Nanobody edits against a MIP18 family-like domain-containing protein

The target, a bacterial MIP18 family-like domain-containing protein: MPLTKEEILEALRNVYDPEIPVDIVNLGLIYDVHVGEGVVRVKMTTTASGCPVGNLIAAEARKAIGKLAETRCVLARHESMPEIEVELVDDPPWDEARVSEDGRRMLGWR

The starting nanobody, numbered sequentially along its chain: QVQLVESGGGLVQAGGSLRLSCAASGSISFVLRMGWYRQAPGKQRELVAAIKLGGRIEYADSVKGRFTLSRDNAKNTVYLQMNSLKPEDTAVYYCNVRSRGEYWGQGTQVTVSS

A model of the two together, with the target as the first chain:
Amino acid sequence: MPLTKEEILEALRNVYDPEIPVDIVNLGLIYDVHVGEGVVRVKMTTTASGCPVGNLIAAEARKAIGKLAETRCVLARHESMPEIEVELVDDPPWDEARVSEDGRRMLGWR
Amino acid sequence: QVQLVESGGGLVQAGGSLRLSCAASGSISFVLRMGWYRQAPGKQRELVAAIKLGGRIEYADSVKGRFTLSRDNAKNTVYLQMNSLKPEDTAVYYCNVRSRGEYWGQGTQVTVSS
Repeated sequence: MPLTKEEILEALRNVYDPEIPVDIVNLGLIYDVHVGEGVVRVKMTTTASGCPVGNLIAAEARKAIGKLAETRCVLARHESMPEIEVELVDDPPWDEARVSEDGRRMLGWR
Repeated sequence: QVQLVESGGGLVQAGGSLRLSCAASGSISFVLRMGWYRQAPGKQRELVAAIKLGGRIEYADSVKGRFTLSRDNAKNTVYLQMNSLKPEDTAVYYCNVRSRGEYWGQGTQVTVSS
């Protein structure tokens, strides 16, 4: 069974911003998730342009998806590991308006 | 807990200027947004100006070119310089901070007479 966008987003909820106590999904950093033939592509951003830890967050995102995919391959026995691509983008720039309803509750916003 | 201290409001004639000040105190780990909203009687509260994480400043279209939001070298203090004031700028102006939690000042009245 191929990975779904929902499963990938759930795995990404385990990845947190190093300063803001919200996962990268609820913080609104994930712009796109594409699941295709043997590939998972994620487009994401950081809270500020030029953030020096952005590559570390992207690496953690790749690792989380990789762990999900590895678990799927063990259970399914027939599936090979997909190629996992995580792209950092600066456009459109992140804005606090992208924080989800759950993320707003985690931060104590109305 | 964050406390917001506002000052600088008052009565001014149209064409005049006022400078609002907001100092945030208390334990703040990060600031996602800090700035000013306003609310005129019978209207919804609206954004006036805010500094976002990364330093980008957003202004309401109705105040662009007349109002300038600035930040003190001291942390967690913002100023709103209001020039060329108009009667429609009359409102209660509220300082707002979004961080771990969202905080509002008690508001300061700005009244612009014709």

All structures and binding outcomes here are computed predictions, and none has been measured in an experiment.

What does R33L + R98Q do to the starting design, which serves as the first template? It is predicted to weaken binding. The edits replace arginines in the binder's CDR1 and CDR3 loops with uncharged side chains. Neither template nor candidate has a reliable placement on the target, so no contact can explain the result.

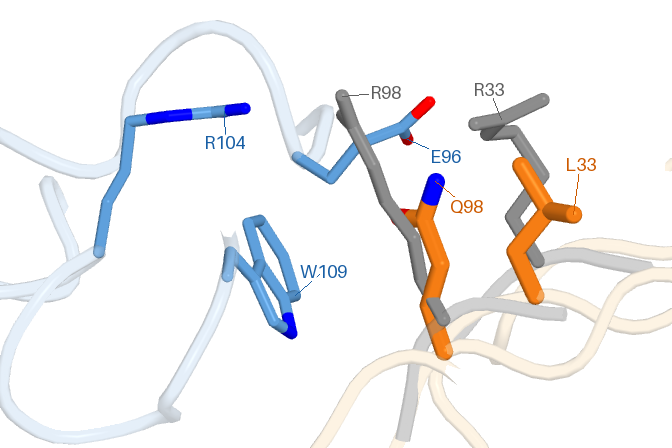
R33L + R98Q near the target's Glu96, Arg104 and Trp109, with old side chains gray, new ones orange and target residues blue. In every panel, a dashed line is a polar contact in that particular model; the text follows the consensus of the predictions, so the two can differ.

How does S99I + G101S fare? This candidate scores below the template. In CDR3, a small polar residue becomes branched and hydrophobic, and a flexible glycine gains a side chain. The model cannot place either design with confidence, leaving the cause open.

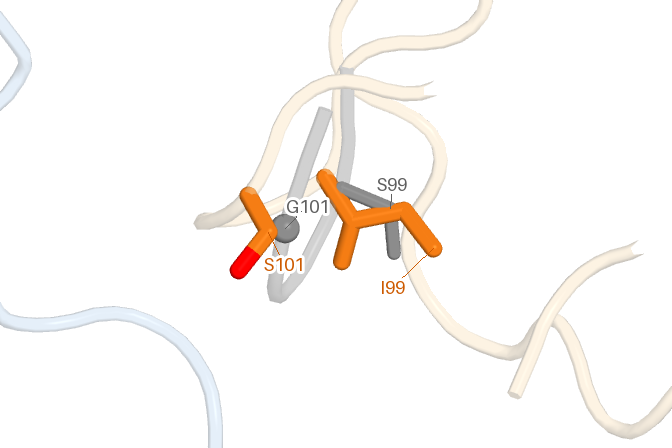
S99I + G101S, with the old binder laid onto the new pose and no target residue close enough to draw.

What happens with G101D? Predicted affinity falls. Aspartate adds negative charge to CDR3 and restricts its backbone, but the binding arrangement is too uncertain to say whether either matters.

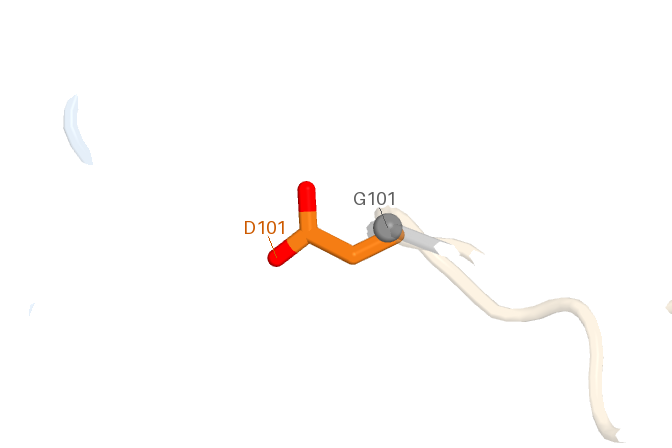
G101D, with the old binder laid onto the new pose and no target residue close enough to draw.

Where does F30L + K52D stand against the template? It is predicted to bind more weakly. CDR1 loses an aromatic ring and a charge in CDR2 turns from positive to negative, with no dependable interface to tell their effects apart.

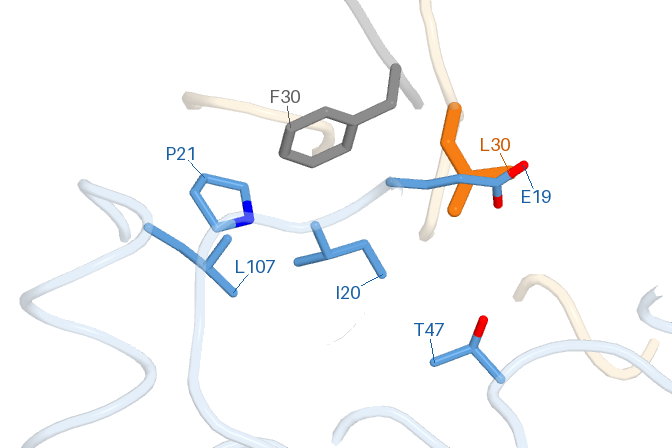
F30L beside the target's Glu19, Ile20, Pro21, Thr47 and Leu107.

What is the effect of L32Y + L53F? The pair is predicted to weaken binding. Leucines in CDR1 and CDR2 become aromatic, offering broader surfaces for packing, yet no trustworthy pose emerges to show what they would touch.

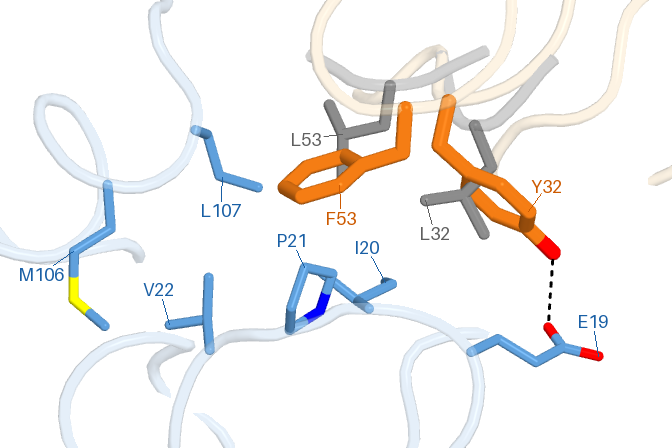
L32Y + L53F near the target's Glu19, Ile20, Pro21 and Leu107, with the old binder laid onto the new pose.

How does R56K + R100S compare? It scores below the template. CDR2 keeps its positive charge on a slimmer side chain, while CDR3 exchanges a long charged residue for a short neutral one. The placement remains uncertain and offers no explanation.

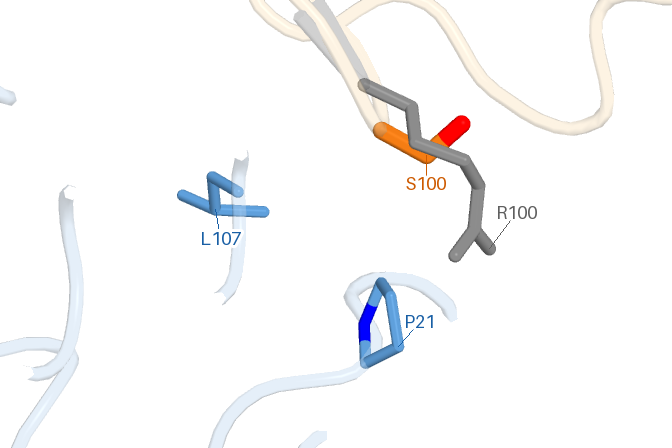
R100S beside the target's Pro21 and Leu107.

What does R33K do? It is predicted to strengthen binding, and this candidate becomes the template. The nanobody now settles into a credible pose, with Lys33 in CDR1 lying against the target's Glu96, a helix residue, and forming a salt bridge with it. Arginine is also positive, so charge alone cannot account for the gain. Lysine's smaller, flexible tip may simply fit better here.

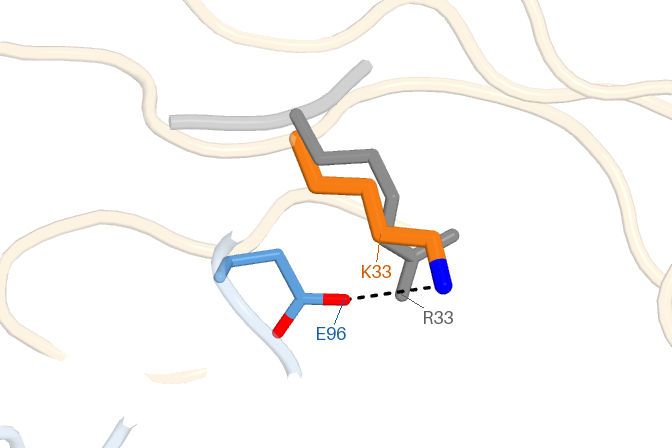
R33K beside the target's Glu96.

What follows from L32V + R98L? Predicted affinity rises sharply, and both edits join Lys33 in the template. The binder's Leu32 rests against the target's Ile20, Trp94 and Trp109, whereas the shorter Val32 keeps the tryptophans and trades Ile20 for Glu96. In CDR3, Arg98 forms a salt bridge with the target's Glu96 and touches Trp109, but also lies near the like charge of the target's Arg104. Leu98 keeps the tryptophan contact while shedding both the bridge and the repulsion. Compact hydrophobic side chains plausibly suit this aromatic surface, though neither edit can be credited separately.

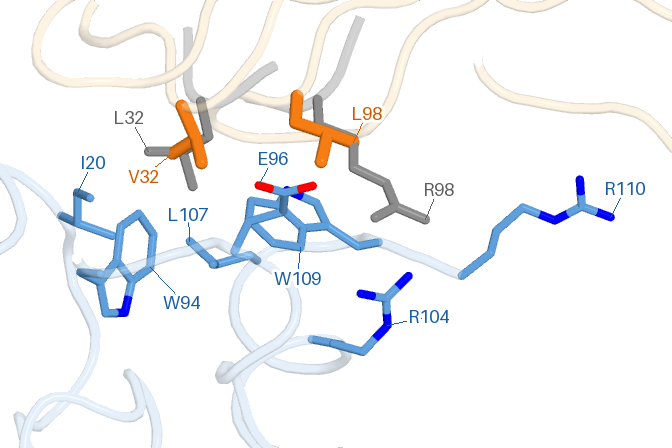
L32V + R98L among the target's Ile20, Trp94, Glu96, Arg104 and Trp109.

How does the design respond to F30R + K33S? It is predicted to bind far more weakly, and its pose becomes unreliable. In the template, the binder's Phe30 covers a hydrophobic patch made of the target's Ile20, Pro21 and Leu107, an unpromising place for arginine's charge. Ser33 is short and neutral, so it cannot reproduce the salt bridge to the target's Glu96. Either change could be responsible.

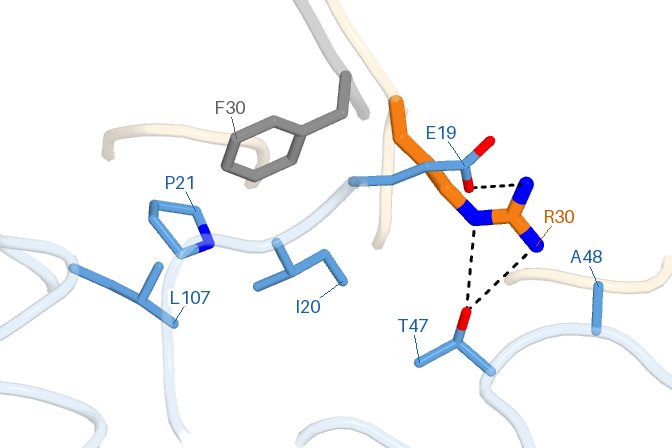
F30R near the target's Glu19, Ile20, Pro21 and Leu107.

What comes of K33Y + L98Y? The candidate scores far below the template and has no dependable placement. Tyrosine at binder position 33 lacks the charge that pairs with the target's Glu96, and at 98 it adds bulk where leucine meets the target's Trp109. Lost attraction and crowding are both possible causes.

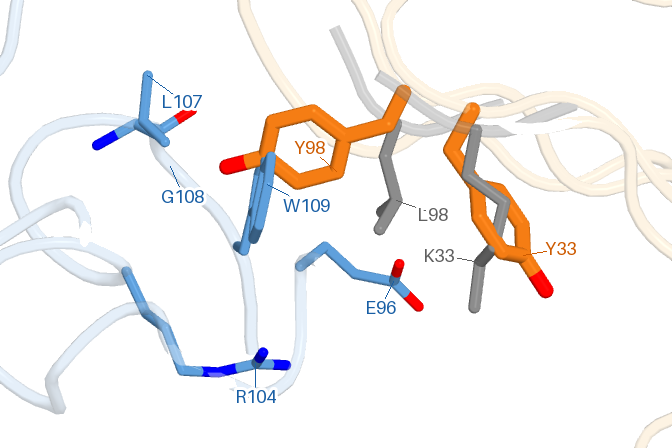
K33Y + L98Y near the target's Glu96, Arg104 and Trp109, with the variant laid onto the earlier design's pose.

And F30Y + L98Y? Predicted affinity falls. The binder's Tyr30 still contacts the target's Ile20, Pro21 and Leu107, and Tyr98 still meets Trp109. The binder's Glu102 even gains a contact with the target's Arg110, so the contacts do not explain the decline, although hydroxyl groups may be unwelcome on these nonpolar surfaces. Because the pose survives with Tyr98 here, losing Lys33 looks the likelier cause of the previous candidate's larger drop.

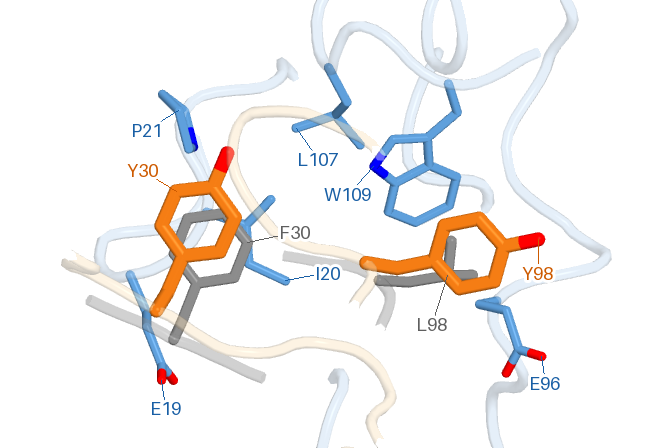
F30Y + L98Y near the target's Ile20, Pro21, Leu107 and Trp109.

What does R56Q + L98F change? It is predicted to weaken binding. Arg56 in CDR2 forms a salt bridge with the target's Asp95, while neutral Gln56 only grazes the target's Pro93. The binder's Lys52 also loses its bridge to the target's Glu96. Phe98 contacts the target's Trp109 just as leucine does. The lost charge pairs are a reasonable explanation, but the larger ring may share the blame.

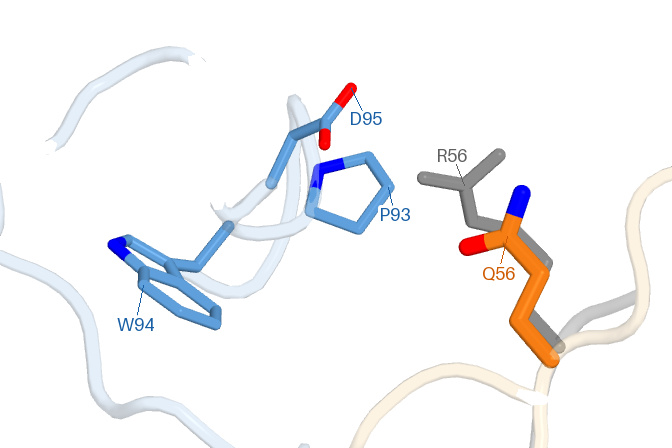
R56Q beside the target's Pro93, Trp94 and Asp95.

How does F30L + L53G turn out? It is predicted to bind much more weakly, with no reliable pose. Leu30 offers less surface than phenylalanine to the target's Ile20, Pro21 and Leu107, and Gly53 removes the CDR2 side chain that leans on the target's Thr47. Together they probably take away too much packing.

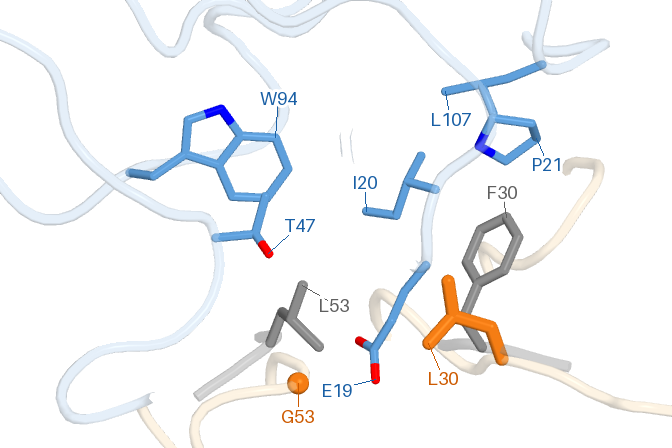
F30L + L53G near the target's Ile20, Pro21, Thr47 and Leu107, with the variant laid onto the earlier design's pose.

What about S99N + G101S? Predicted affinity falls steeply, and the model no longer places the binder confidently. In the template, the binder's Ser99 has a backbone hydrogen bond with the target's Trp109, and Gly101 bonds backbone to backbone with the target's Leu107. Such bonds depend on loop shape, which larger side chains could disturb. The two edits' shares are unknown.

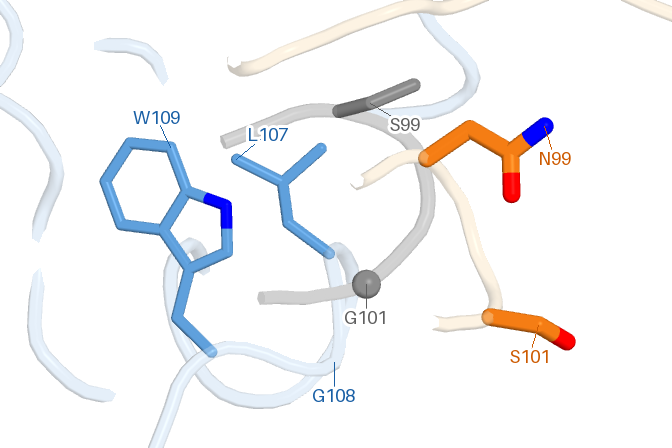
S99N + G101S beside the target's Leu107, Gly108 and Trp109.

Where does V32Y + K52I land? It scores far below the template, without a credible pose. The binder's Val32 sits against the target's Trp94, Glu96 and Trp109, where tyrosine may be too large. Lys52 forms salt bridges with the target's Asp95 and Glu96, which hydrophobic isoleucine cannot do.

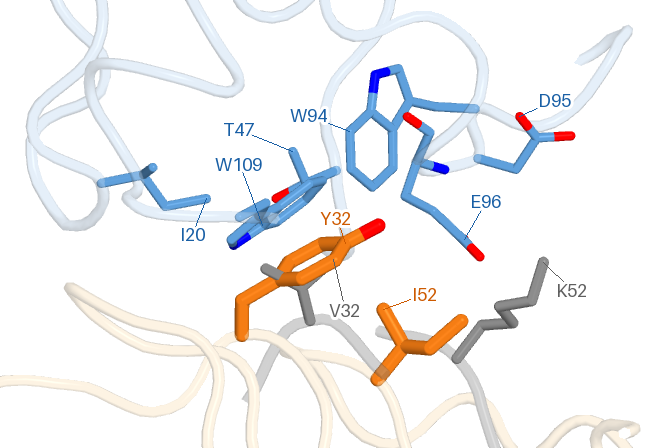
V32Y + K52I among the target's Trp94, Asp95, Glu96 and Trp109.

What does L53W do? It is predicted to weaken binding greatly. The binder's Leu53 touches the target's Thr47, and putting a large indole ring there leaves the whole placement uncertain. The edit is clearly unfavorable in this sequence, but no dependable contacts show why.

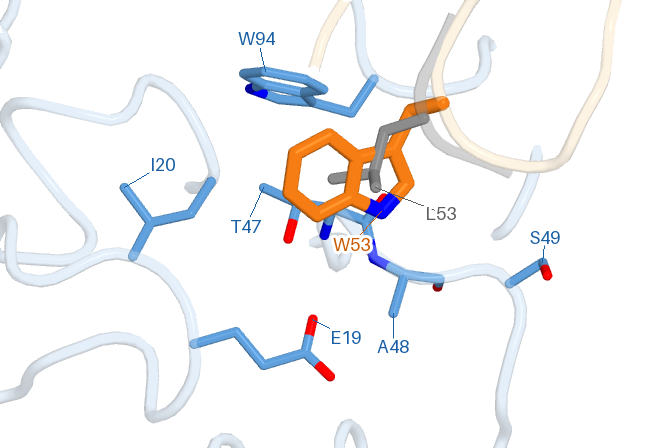
L53W near the target's Glu19, Ile20, Thr47 and Trp94.

How does V32Y + K52L perform? It is predicted to bind far more weakly and also lacks a reliable pose. Like isoleucine, leucine at binder position 52 cannot pair with the target's Asp95 and Glu96. Since Tyr32 is present both times, lost charge cannot be separated from possible crowding at the target's Trp94 and Trp109.

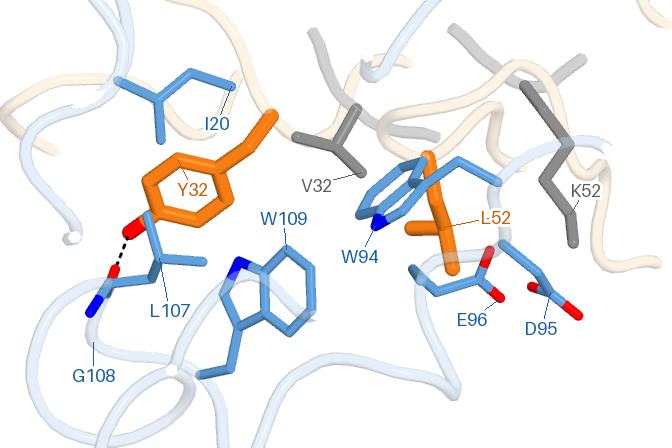
V32Y + K52L near the target's Trp94, Asp95, Glu96 and Trp109.

What results from L53E + E58D? Predicted affinity falls a long way, and the placement becomes doubtful. Glu53 replaces a nonpolar contact with the target's Thr47 by a negative charge, which the target's nearby Glu19 might repel. The binder's Glu58 already lies close to the target's like-charged Asp95, and aspartate shortens the side chain without removing that charge.

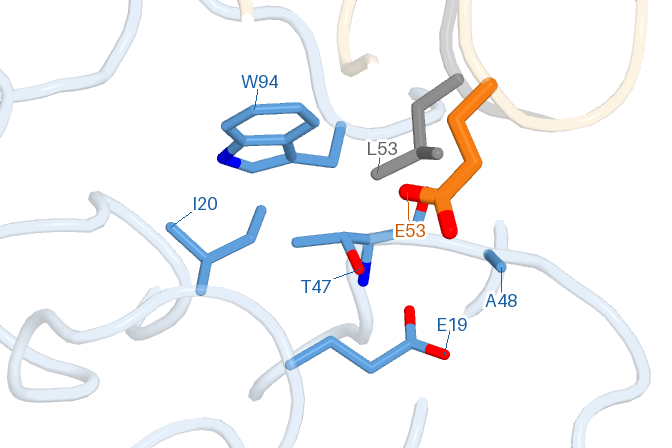
L53E near the target's Glu19, Ile20, Thr47 and Trp94, with the variant laid onto the earlier design's pose.

How does L53W + R100Y fare? It is predicted to bind more tightly, and both edits enter the template. Where the binder's Leu53 touches only the target's Thr47, Trp53 spreads across Glu19, Ile20, Thr47 and Trp94 and hydrogen bonds to the backbone of Thr47. In CDR3, Tyr100 rests on the target's Pro21, as Arg100 does. Since L53W alone scores far below the same template, Tyr100 makes the difference when Trp53 is present. Aromatic rings often pack well on proline, which may steady the pose, but the contacts do not fully explain this dependence, and R100Y is untested alone.

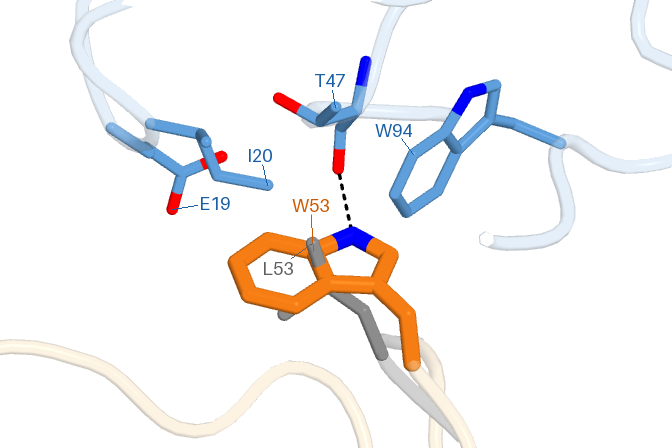
L53W beside the target's Glu19, Ile20, Thr47 and Trp94.

The best design overall carries L32V + R33K + L53W + R98L + R100Y: QVQLVESGGGLVQAGGSLRLSCAASGSISFVVKMGWYRQAPGKQRELVAAIKWGGRIEYADSVKGRFTLSRDNAKNTVYLQMNSLKPEDTAVYYCNVLSYGEYWGQGTQVTVSS

It is predicted to bind far more tightly than the starting nanobody, and its modelled interface is moderately confident.

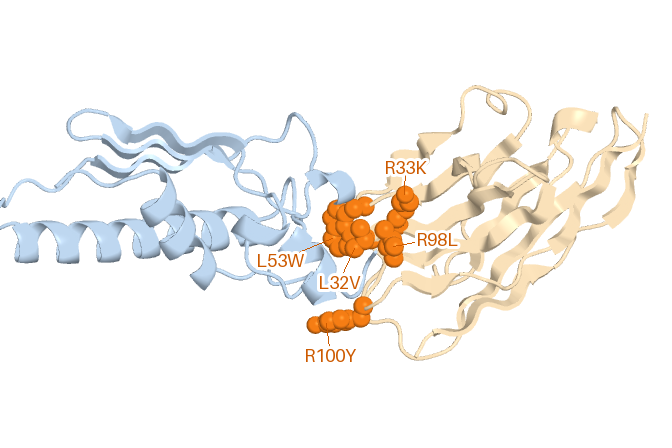
The whole final complex, with the target pale blue, the binder pale orange and side chains that differ from the start as orange spheres.

What does this target want from a binder? At its acidic Asp95 and Glu96, the predictions favor positive side chains. The binder's Lys33 pairs with Glu96, Arg56 with Asp95, and Lys52 with both. The evidence is clearest at position 33, where lysine alone improves on arginine. Every candidate that removes one of these charges scores lower, though always alongside another edit.

Around the target's Trp94 and Trp109, the predictions favor modest hydrophobic residues, namely the binder's Val32 and Leu98. Aromatic rings are favored toward the target's Ile20, Pro21 and Thr47, supplied by the binder's Phe30 and by Trp53 together with Tyr100. CDR3 keeps the small Ser99 and Gly101 for backbone hydrogen bonds with the target's Trp109 and Leu107, while the binder's Glu102 lies against Trp109 and bonds to the backbone of Arg110.

The predictions argue against aromatic bulk at binder positions 32 and 98, charge at 30, glycine or an acid at 53, and larger side chains at 99 and 101, although most of these warnings rest on paired edits. They also disfavor Trp53 without Tyr100, a reminder that a side chain's value can depend on residues in another loop.